# A minibinder against a restriction endonuclease S subunit

An exposed tyrosine on a short helix is the landmark of this site on restriction endonuclease subunit S from Mycoplasmopsis felis, possibly just one domain of the protein. The binder had 80 residues. All structures and outcomes here were computed, with each mutation's effect inferred from a predicted complex and never measured.

Target: MKKVLVPRVRFKGFDEVWEQDNIGEVFELTRGEVLSQRKIRNKKMGEYIYPVFSSQTLNNGLLGFYNNFLFKNSITWTTDGANAGTVLYRDGLFYATNVCGVMLQKTSIKPSSYFAHEINVKVKRHVIKAGNPKLMINVLREVLINFSKNKLLSFPVKEKNKRFRP

Starting binder: MEKKIKDYSKAELKEMLRTGAKKQAKELGFEITEKQISFLFSVLRNQFANAPNAPIDDFKDTMDKIISDFFEMAIEQLKQ

A model of the two together, with the target as the first chain:
Amino acid sequence: MKKVLVPRVRFKGFDEVWEQDNIGEVFELTRGEVLSQRKIRNKKMGEYIYPVFSSQTLNNGLLGFYNNFLFKNSITWTTDGANAGTVLYRDGLFYATNVCGVMLQKTSIKPSSYFAHEINVKVKRHVIKAGNPKLMINVLREVLINFSKNKLLSFPVKEKNKRFRP
Amino acid sequence: MEKKIKDYSKAELKEMLRTGAKKQAKELGFEITEKQISFLFSVLRNQFANAPNAPIDDFKDTMDKIISDFFEMAIEQLKQ
């Protein structure tokens, strides 16, 4: 049974109607798995074609390439470090290490670069900055994001004196 | 020699997006506003914020996906 989302909330801004829910209600939050540096190649070669992402932000978090994957078409976030809370969409098949958070599709709402952008903006204030900066999964799960039922981006698009036939 | 994202100014990169977005808008019979172009550019820039040495072709591929997704969403919105 699909979980009932919170009631629609009209968000004032770009003349759009938005719905809100916690990140944890929209996406499944998890982490990658440990992977030894020895097993990673610094460039694509042979079967080593799947990007590996970790907690770093240099080169968009790309450590190298592996011959297997854990995830597909999902959002990653950096959990620890100076740039904790860096949120990016990863298109295609990829591997993530245990220090890389991953947001998986859980509902009909698909991960996308638009959602990654929205989340990236909103999570900065939730990074714990005492000592080593961290964005804890239990904190992230409760962050509210805006979306429409079928569209993250609800900007009106004008037709130039042309009508589509259905 | 392969060009990288850092080899282009912000204005040049945004103009690439503007040109691509306006081309697809025209093909579909739509208009796209500068405000919408700026939003799409912010989404695109987010995906490469920490990758200035990435090939410009990776930027363009992501740009094309972002543009096509925008108009797919717009078309779906009009059916409702």
């Amino acid at each position: 049974m699909k979980k009932v989302l919170v009631p629609r909330v009209r968000f004032k801004g770009f003349d759009e109607v938005w719905e809100q829910d916690n990140i944890g209600e929209v996406f499944e939050l998890t982490r990658g798995e440990v992977l030894s540096q020895r097993k990673i190649r610094n460039k694509k070669m042979g079967e080593y074609i799947y990007p590996v992402f970790s907690s770093q932000t240099l080169n968009n978090g790309l450590l190298g390439f592996y011959n297997n994957f854990l995830f597909k078409n999902s959002i990653t976030w950096t959990t620890d470090g100076a740039n904790a809370g860096t949120v990016l969409y990863r298109d295609g098949l990829f591997y993530a290490t245990n220090v890389c958070g991953v947001m998986l599709q859980k509902t009909s709402i698909k991960p996308s670069s638009y959602f990654a952008h929205e989340i990236n903006v909103k999570v900065k204030r939730h990074v714990i900055k005492a000592g080593n900066p961290k964005l804890m999964i239990n904190v992230l799960r409760e962050v509210l994001i805006n979306f429409s039922k079928n569209k993250l981006l609800s900007f009106p698009v004008k037709e130039k004196n042309k009508r589509f036939r259905p | 020699m392969e060009k990288k994202i850092k080899d282009y100014s912000k204005a040049e990169l945004k103009e690439m997006l503007r040109t691509g977005a306006k081309k697809q808008a025209k093909e579909l019979g739509f208009e796209i506003t500068e405000k919408q172009i700026s939003f799409l550019f912010s989404v695109l820039r987010n995906q490469f914020a920490n990758a200035p040495n990435a090939p410009i072709d990776d930027f363009k591929d992501t740009m094309d996906k972002i543009i096509s997704d925008f108009f797919e969403m717009a078309i779906e919105q009009l059916k409702q």

At the start, Phe39, Leu40 and Val43 on the binder's second helix gathered around that tyrosine, the target's Tyr114. Further along, the binder's Asn46 and Gln47 hydrogen-bonded to the target backbone at Val87 and Tyr89. Each trial mutated the working design, the best binder so far, and was compared with it.

Trial 1. Q36D increased predicted affinity. On the second helix, Gln36 had rested against the target's Phe155 and hydrogen-bonded to its Pro156 backbone. The shorter aspartate met the target's Phe14 instead, and the binder shifted, bringing its Phe30 onto the target's Val9 and its Phe70 onto Phe11 and Phe14. Aspartate is an unlikely partner for an aromatic ring, so the benefit probably came from this reseating. The variant became the working design.

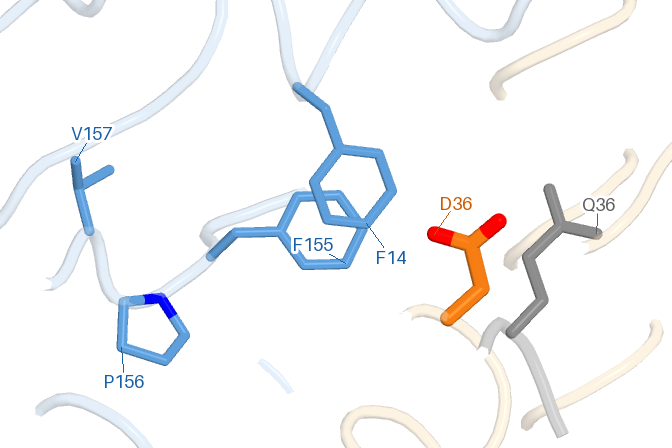
Q36D near the target's Phe14, Phe155 and Pro156, with the old side chain gray, the new one orange and target residues blue. In every panel, a dashed line is a polar contact in that particular model; only those that persist from model to model count as bonds in the text.

Trial 2. N46T, F48S, F70L and A74W were predicted to destabilize the complex severely. No reliable binding mode emerged. Asn46 had hydrogen-bonded to the target's Val87 backbone and Asn120, which a branched threonine might fail to reach. On the third helix, Phe70 and Ala74 had both touched the target's Phe11, where tryptophan could be too bulky. Phe48 had been peripheral.

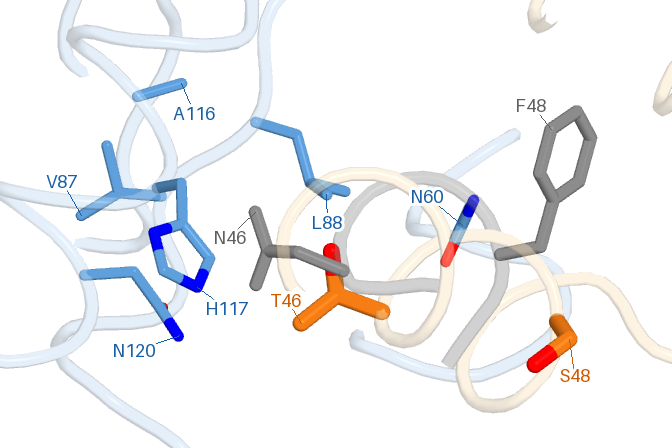
N46T and F48S laid onto the earlier pose, near the target's Asn60, Val87, His117 and Asn120.

Trial 3. With F30K, E31D, N50D and F70S, computed binding went down sharply. The binder could not be placed with confidence. Polar side chains replaced the rings that had covered the target's Val9, Phe11 and Phe14, and Glu31, which had formed a salt bridge with the target's Arg8, was shortened. N50D put a charge in the loop that paired with the target backbone at Asn59 and Asn60. Any of these could have contributed.

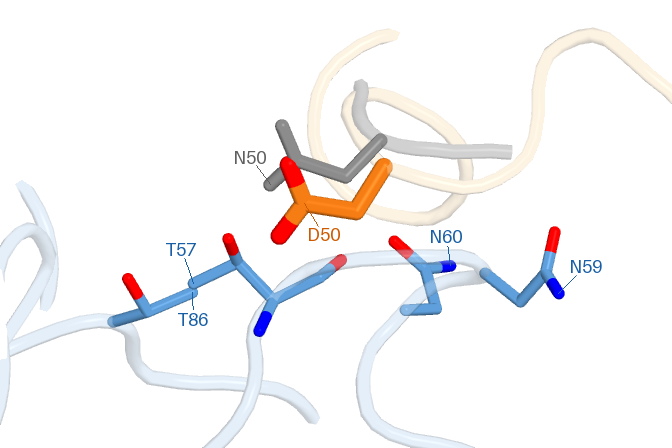
N50D superimposed on the earlier pose, beside the target's Thr57, Asn59 and Asn60.

Trial 4. E31K, Q47M, I66L and A74K greatly decreased predicted affinity. The pose became uncertain. Lys31 would be expected to repel the target's Arg8, and methionine lacks the amide with which Gln47 had bonded to the target's Tyr89 backbone. The other mutations altered third-helix residues that had sat against the target's Tyr114 and Phe11.

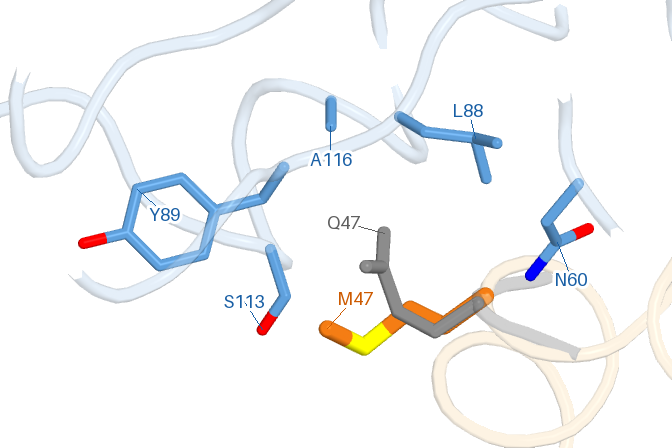
Q47M laid onto the earlier pose, near the target's Leu88, Tyr89 and Ser113.

Trial 5. Q47Y, A51G, F70Y and Q77M were predicted to be very harmful. With no dependable pose, the reasons could only be guessed. The Gln47 amide was lost again, as was that of Gln77, which had bonded to the target's Lys12 backbone. Glycine may have loosened the loop beside the target's Asn60, while Tyr70 added a hydroxyl near the target's Phe11.

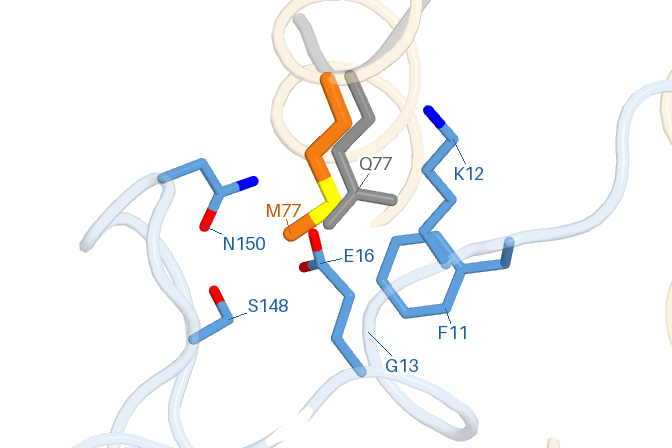
Q77M superimposed on the earlier pose, near the target's Phe11, Lys12 and Glu16.

Trial 6. F39M and F48H were predicted to be harmless, with no clear gain. Methionine kept Phe39's contact with the target's Tyr114 and exchanged Pro156 for Phe14, which the binder's Asp36 no longer reached. A flexible hydrophobic side chain apparently served as well as the ring. His48, like Phe48, only grazed the target's Asn60. Neither mutation was kept.

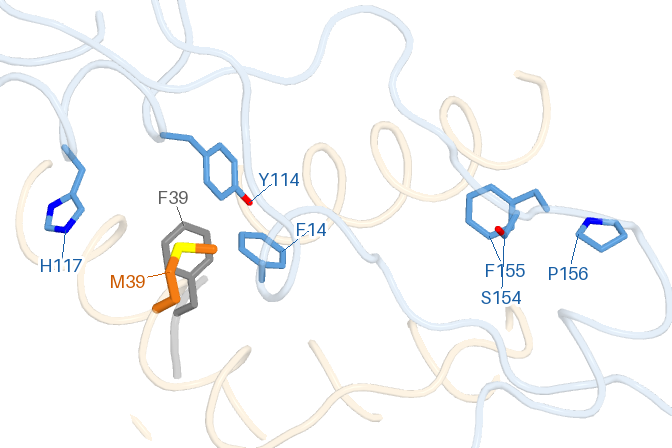
F39M among the target's Phe14, Tyr114 and Pro156.

Trial 7. Computed binding went down with T19I, Q24M, F30L and M73I. The first-helix positions had no steady contact with the target before or after. Leu30 lost Phe30's hold on the target's Arg8 and Val9. Ile73 kept the target's Leu153 and reached Phe155, but gave up Phe11 and Leu152, and the binder's Asp36 left Phe14. Thinner coverage of this hydrophobic patch may explain the decline.

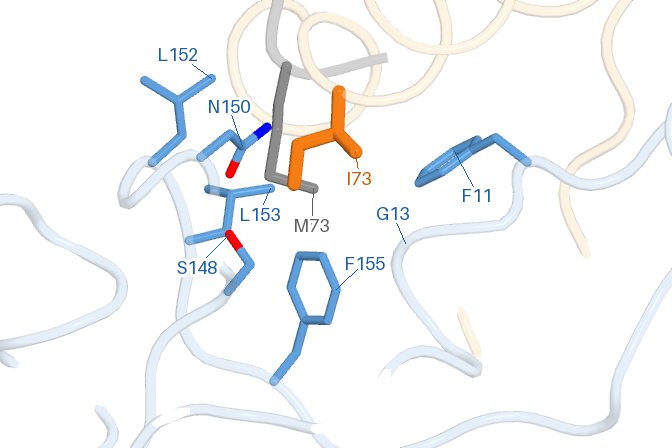
M73I near the target's Phe11, Leu152, Leu153 and Phe155.

Trial 8. N46T, Q47S, M73A and L78M cut predicted affinity steeply. No convincing complex formed in the prediction. Threonine and serine can hydrogen-bond, but were probably too short to reach the target backbone at Val87 and Tyr89. Alanine also removed most of the side chain that had touched the target's Phe11, Leu152 and Leu153. Leu78 had only brushed the target's Val9.

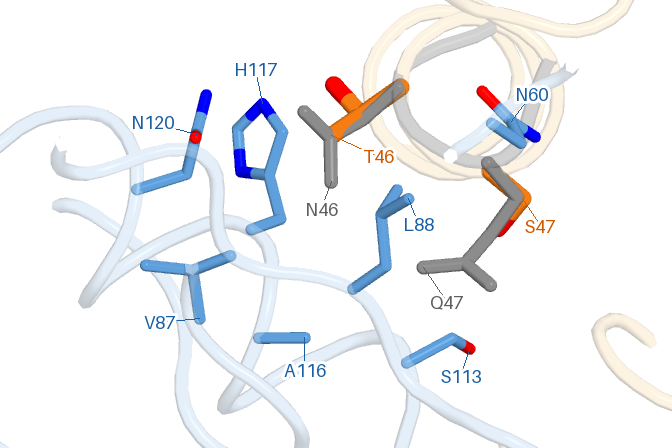
N46T and Q47S laid onto the earlier pose, near the target's Val87, Ser113 and Asn120.

Trial 9. E31K, D36E, A51K and Q77H were predicted to destabilize the complex badly. The binder's placement was unreliable. Besides reversing the charge facing the target's Arg8, this set put a long lysine where alanine had nestled against the target's Asn59 and Asn60. It also altered the binder's contacts with Phe14 and Lys12, so no single cause stood out.

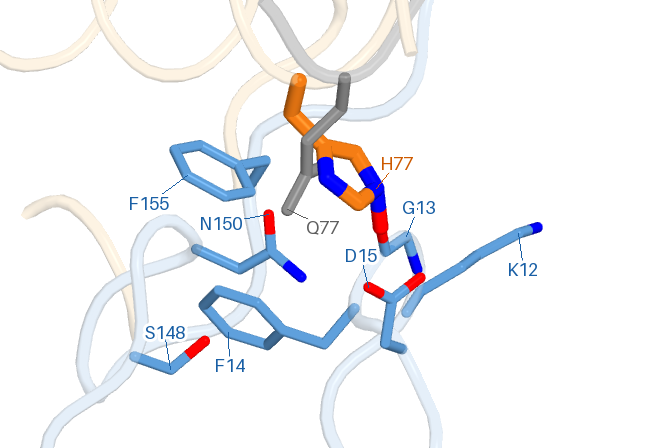
Q77H near the target's Lys12, Gly13 and Phe14.

Trial 10. D36M and V43L sent computed binding far down. Again there was no trustworthy pose. Val43 had fitted against the target's Ser113, Tyr114 and His117, and a longer leucine may have pushed the helices apart. Replacing Asp36, beside the target's Phe14, could also have undone the seating gained in trial 1.

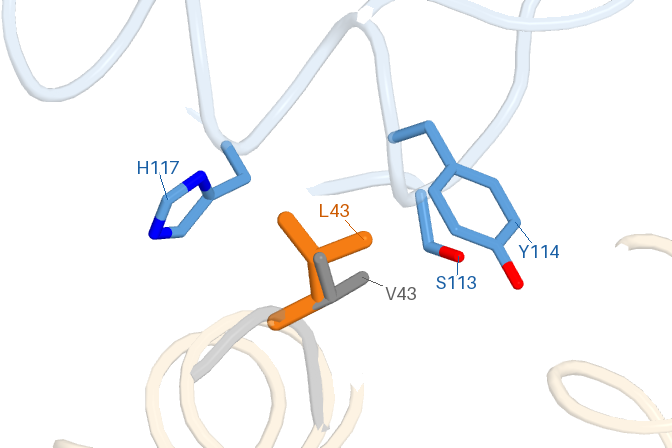
V43L superimposed on the earlier pose, against the target's Ser113, Tyr114 and His117.

Trial 11. A51S alone caused a large decrease in predicted affinity. Alanine had touched the target's Asn59 and Asn60, and serine added hydrogen bonds to Asn60's side chain and backbone. However, the binder's Asn50 lost its backbone pairing with Asn60, Ile66 lost its packing against the target's Tyr114, and Asp36 left Phe14. The new bonds seem to have come at the expense of the wider fit.

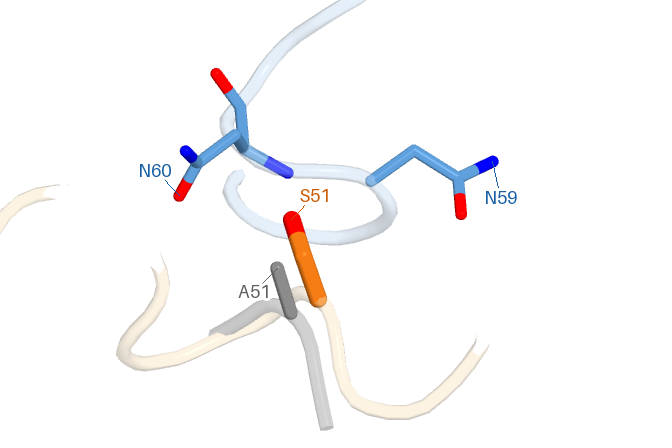
A51S beside the target's Asn59 and Asn60.

Trial 12. L40M, A49K, F70Y and Q77R were predicted to stabilize the complex. Arg77 traded glutamine's contacts with the target's Lys12 for a salt bridge to Glu16 and packing against Trp18. Tyr70 kept the target's Phe11 and moved from Phe14 to Tyr114, which the binder's Asp69 also reached. Against that, Met40 drew back from Tyr114, Lys49 came near the target's like-charged Lys124, and the binder's Asp36 and Asn46 left Phe14 and His117, respectively. The salt bridge was a plausible source of the gain, though it was not isolated. All four mutations entered the working design.

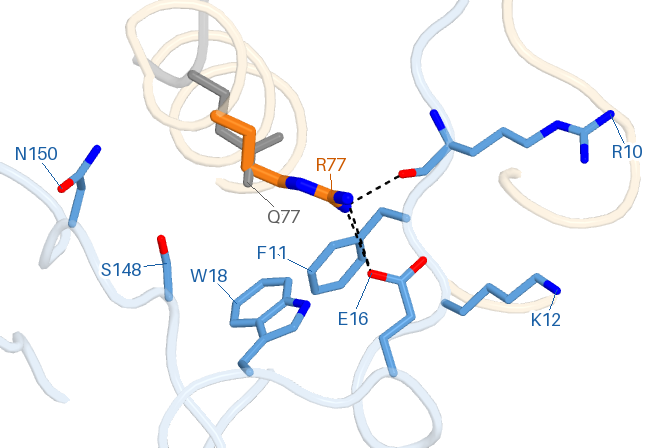
Q77R near the target's Lys12, Glu16 and Trp18.

Trial 13. Predicted affinity decreased sharply with V43I and N50Q. Each side chain grew by one carbon and kept its target partners, Ile43 at the Tyr114 helix and Gln50 at Thr57, Asn59 and Asn60. Yet the pose shifted, the binder's Asn46 lost its bond to the target's Asn120, and Gln47 no longer rested against Leu88 and Tyr89. The extra bulk may have levered these neighbors away.

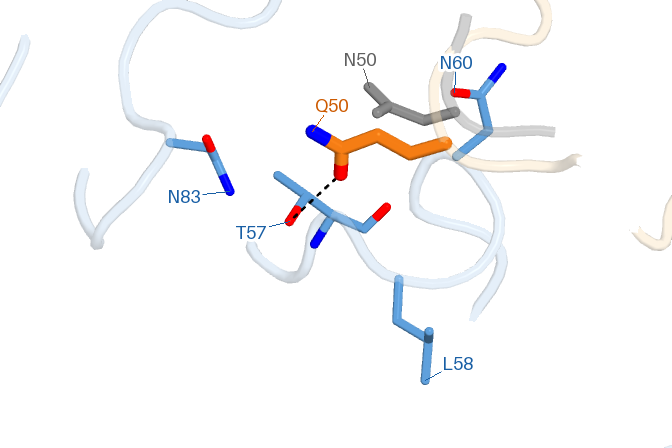
N50Q beside the target's Thr57, Leu58 and Asn60.

Trial 14. Q47L by itself was predicted to be very harmful. It left no credible pose. Gln47 had lain against the target's Leu88, Tyr89 and Ser113 while hydrogen-bonding to the Tyr89 backbone. Leucine is similar in size but cannot make that bond, suggesting that the amide mattered and that its loss contributed in trials 4, 5 and 8.

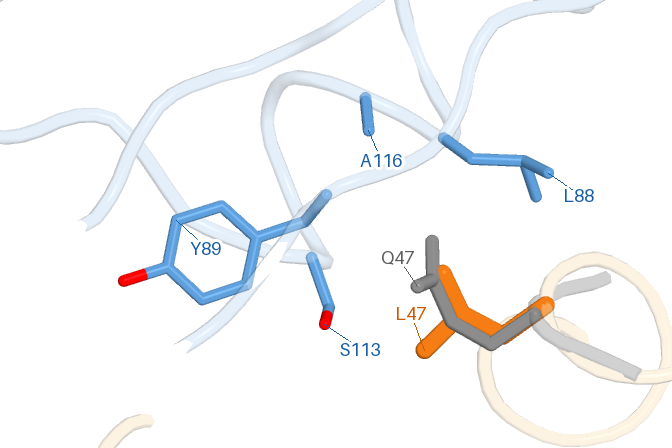
Q47L laid onto the earlier pose, near the target's Leu88, Tyr89 and Ser113.

Trial 15. Computed binding went down a long way with E31F, D36E, Q47T and F48V. The binder found no well-defined position. Phenylalanine could not preserve the salt bridge to the target's Arg8, and losing Gln47 may have been enough on its own. Asp36 and Phe48 had been only marginal contacts.

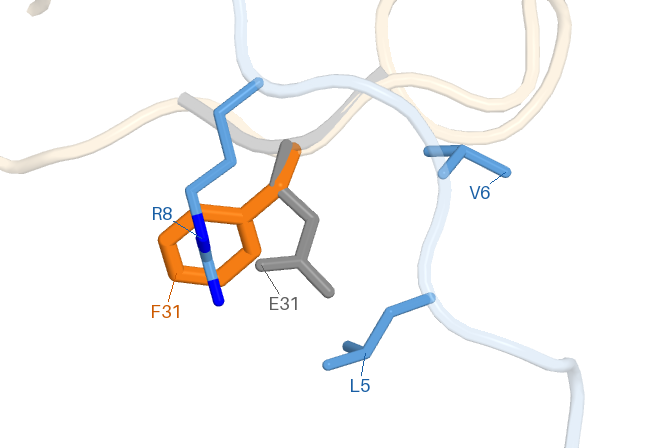
E31F superimposed on the earlier pose, near the target's Leu5, Val6 and Arg8.

Trial 16. Q24M, D36E, K49V and Y70F decreased predicted affinity. Met24 stayed clear of the target, Glu36 settled against its Phe11, and Val49 removed the charge near its Lys124. Phe70 kept tyrosine's contacts with the target's Phe11 and Tyr114. The pose shifted, with the binder's Asn46 regaining His117 and Met73 reaching Lys151. These mostly favorable-looking changes did not explain the decline.

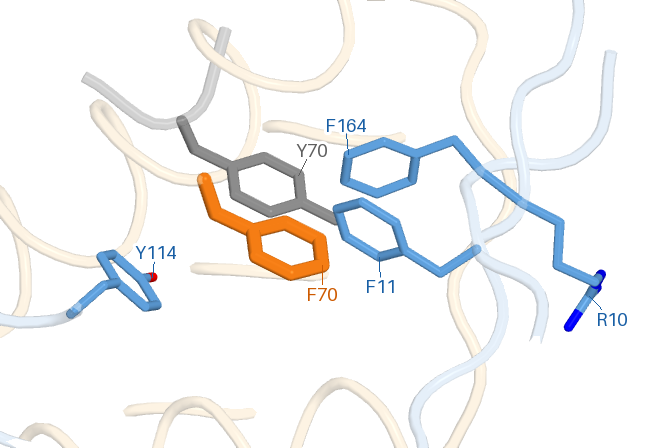
Y70F near the target's Phe11 and Tyr114.

Trial 17. F30L and M73H were predicted to be helpful. Leu30 retained the contact with the target's Val9. Met73 had leaned on the target's Tyr114, whereas His73 lay against Phe11, Asn150, Leu152 and Leu153, bonding to Glu16 through its ring and to Asn150 through its backbone. As the pose shifted, the binder's Phe39 reached Phe155 and Asn46 settled against His117 and Asn120, although Gln47 left Leu88. Histidine's flat, polar ring seemed to suit this mixed surface, but its effect was not separated from F30L. Both joined the working design.

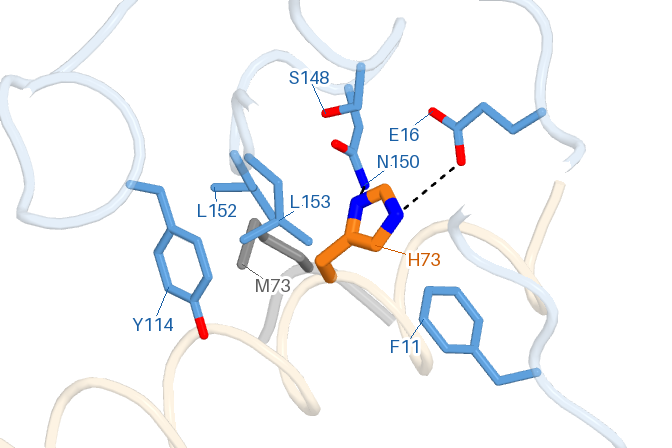
M73H among the target's Phe11, Glu16, Asn150, Leu152 and Leu153.

Trial 18. M40D and V43Y were predicted to destabilize the complex greatly. No pose could be trusted. Met40 had only skimmed the target's Tyr114, and aspartate introduced a charge there. Tyrosine was probably far too large for valine's place against the target's Ser113, Tyr114 and His117.

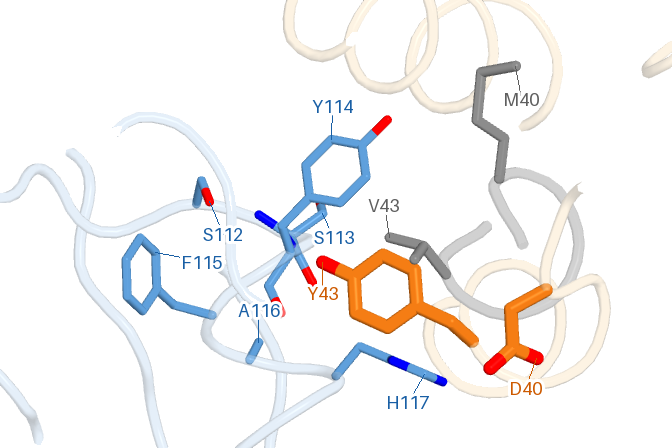
V43Y and M40D laid onto the earlier pose, near the target's Ser113, Tyr114 and His117.

The best design overall came from trial 17 and carried F30L, Q36D, L40M, A49K, F70Y, M73H and Q77R. Its interface was confidently modelled, and its predicted affinity was far above that of the starting binder.

Final binder: MEKKIKDYSKAELKEMLRTGAKKQAKELGLEITEKDISFMFSVLRNQFKNAPNAPIDDFKDTMDKIISDYFEHAIERLKQ

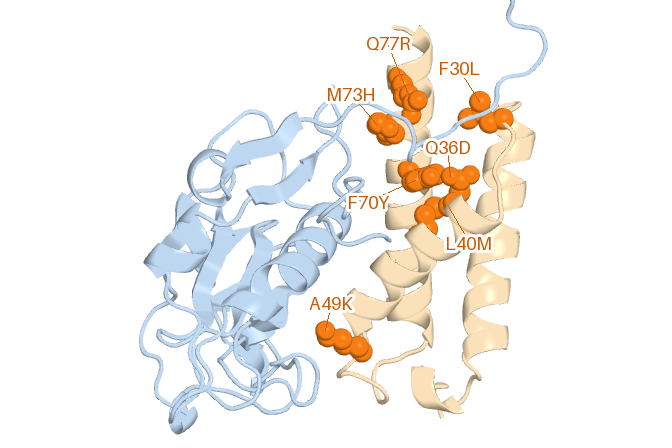
The final complex, with the target pale blue, the binder pale orange and side chains that differ from the start as orange spheres.

The predictions favored a close-fitting core on the binder's second helix and the loop after it. The clearest preferences were Gln47, whose amide reached the target's Tyr89 backbone, and a small, nonpolar Ala51 beside its Asn60. Val43 against the Tyr114 helix, Asn46 at the target's Val87 and Asn120, and Asn50 along its Asn59 and Asn60 also seemed worth keeping, although they were only changed in combination. Position 39 accepted either phenylalanine or methionine beside Tyr114.

The gains came outside that core. The predictions favored a short Asp36 over glutamine, a hydrophobic residue at 30 over the target's Val9, and Glu31 nearby. On the third helix they favored, as a group, aromatic Tyr70 between the target's Phe11 and Tyr114, with His73 and Arg77 offering a hydrogen bond and a positive charge to its Glu16. They argued against enlarging position 43, replacing the amides at 46, 47 and 50, and adding a hydrogen bond at 51 that disturbs the surrounding fit.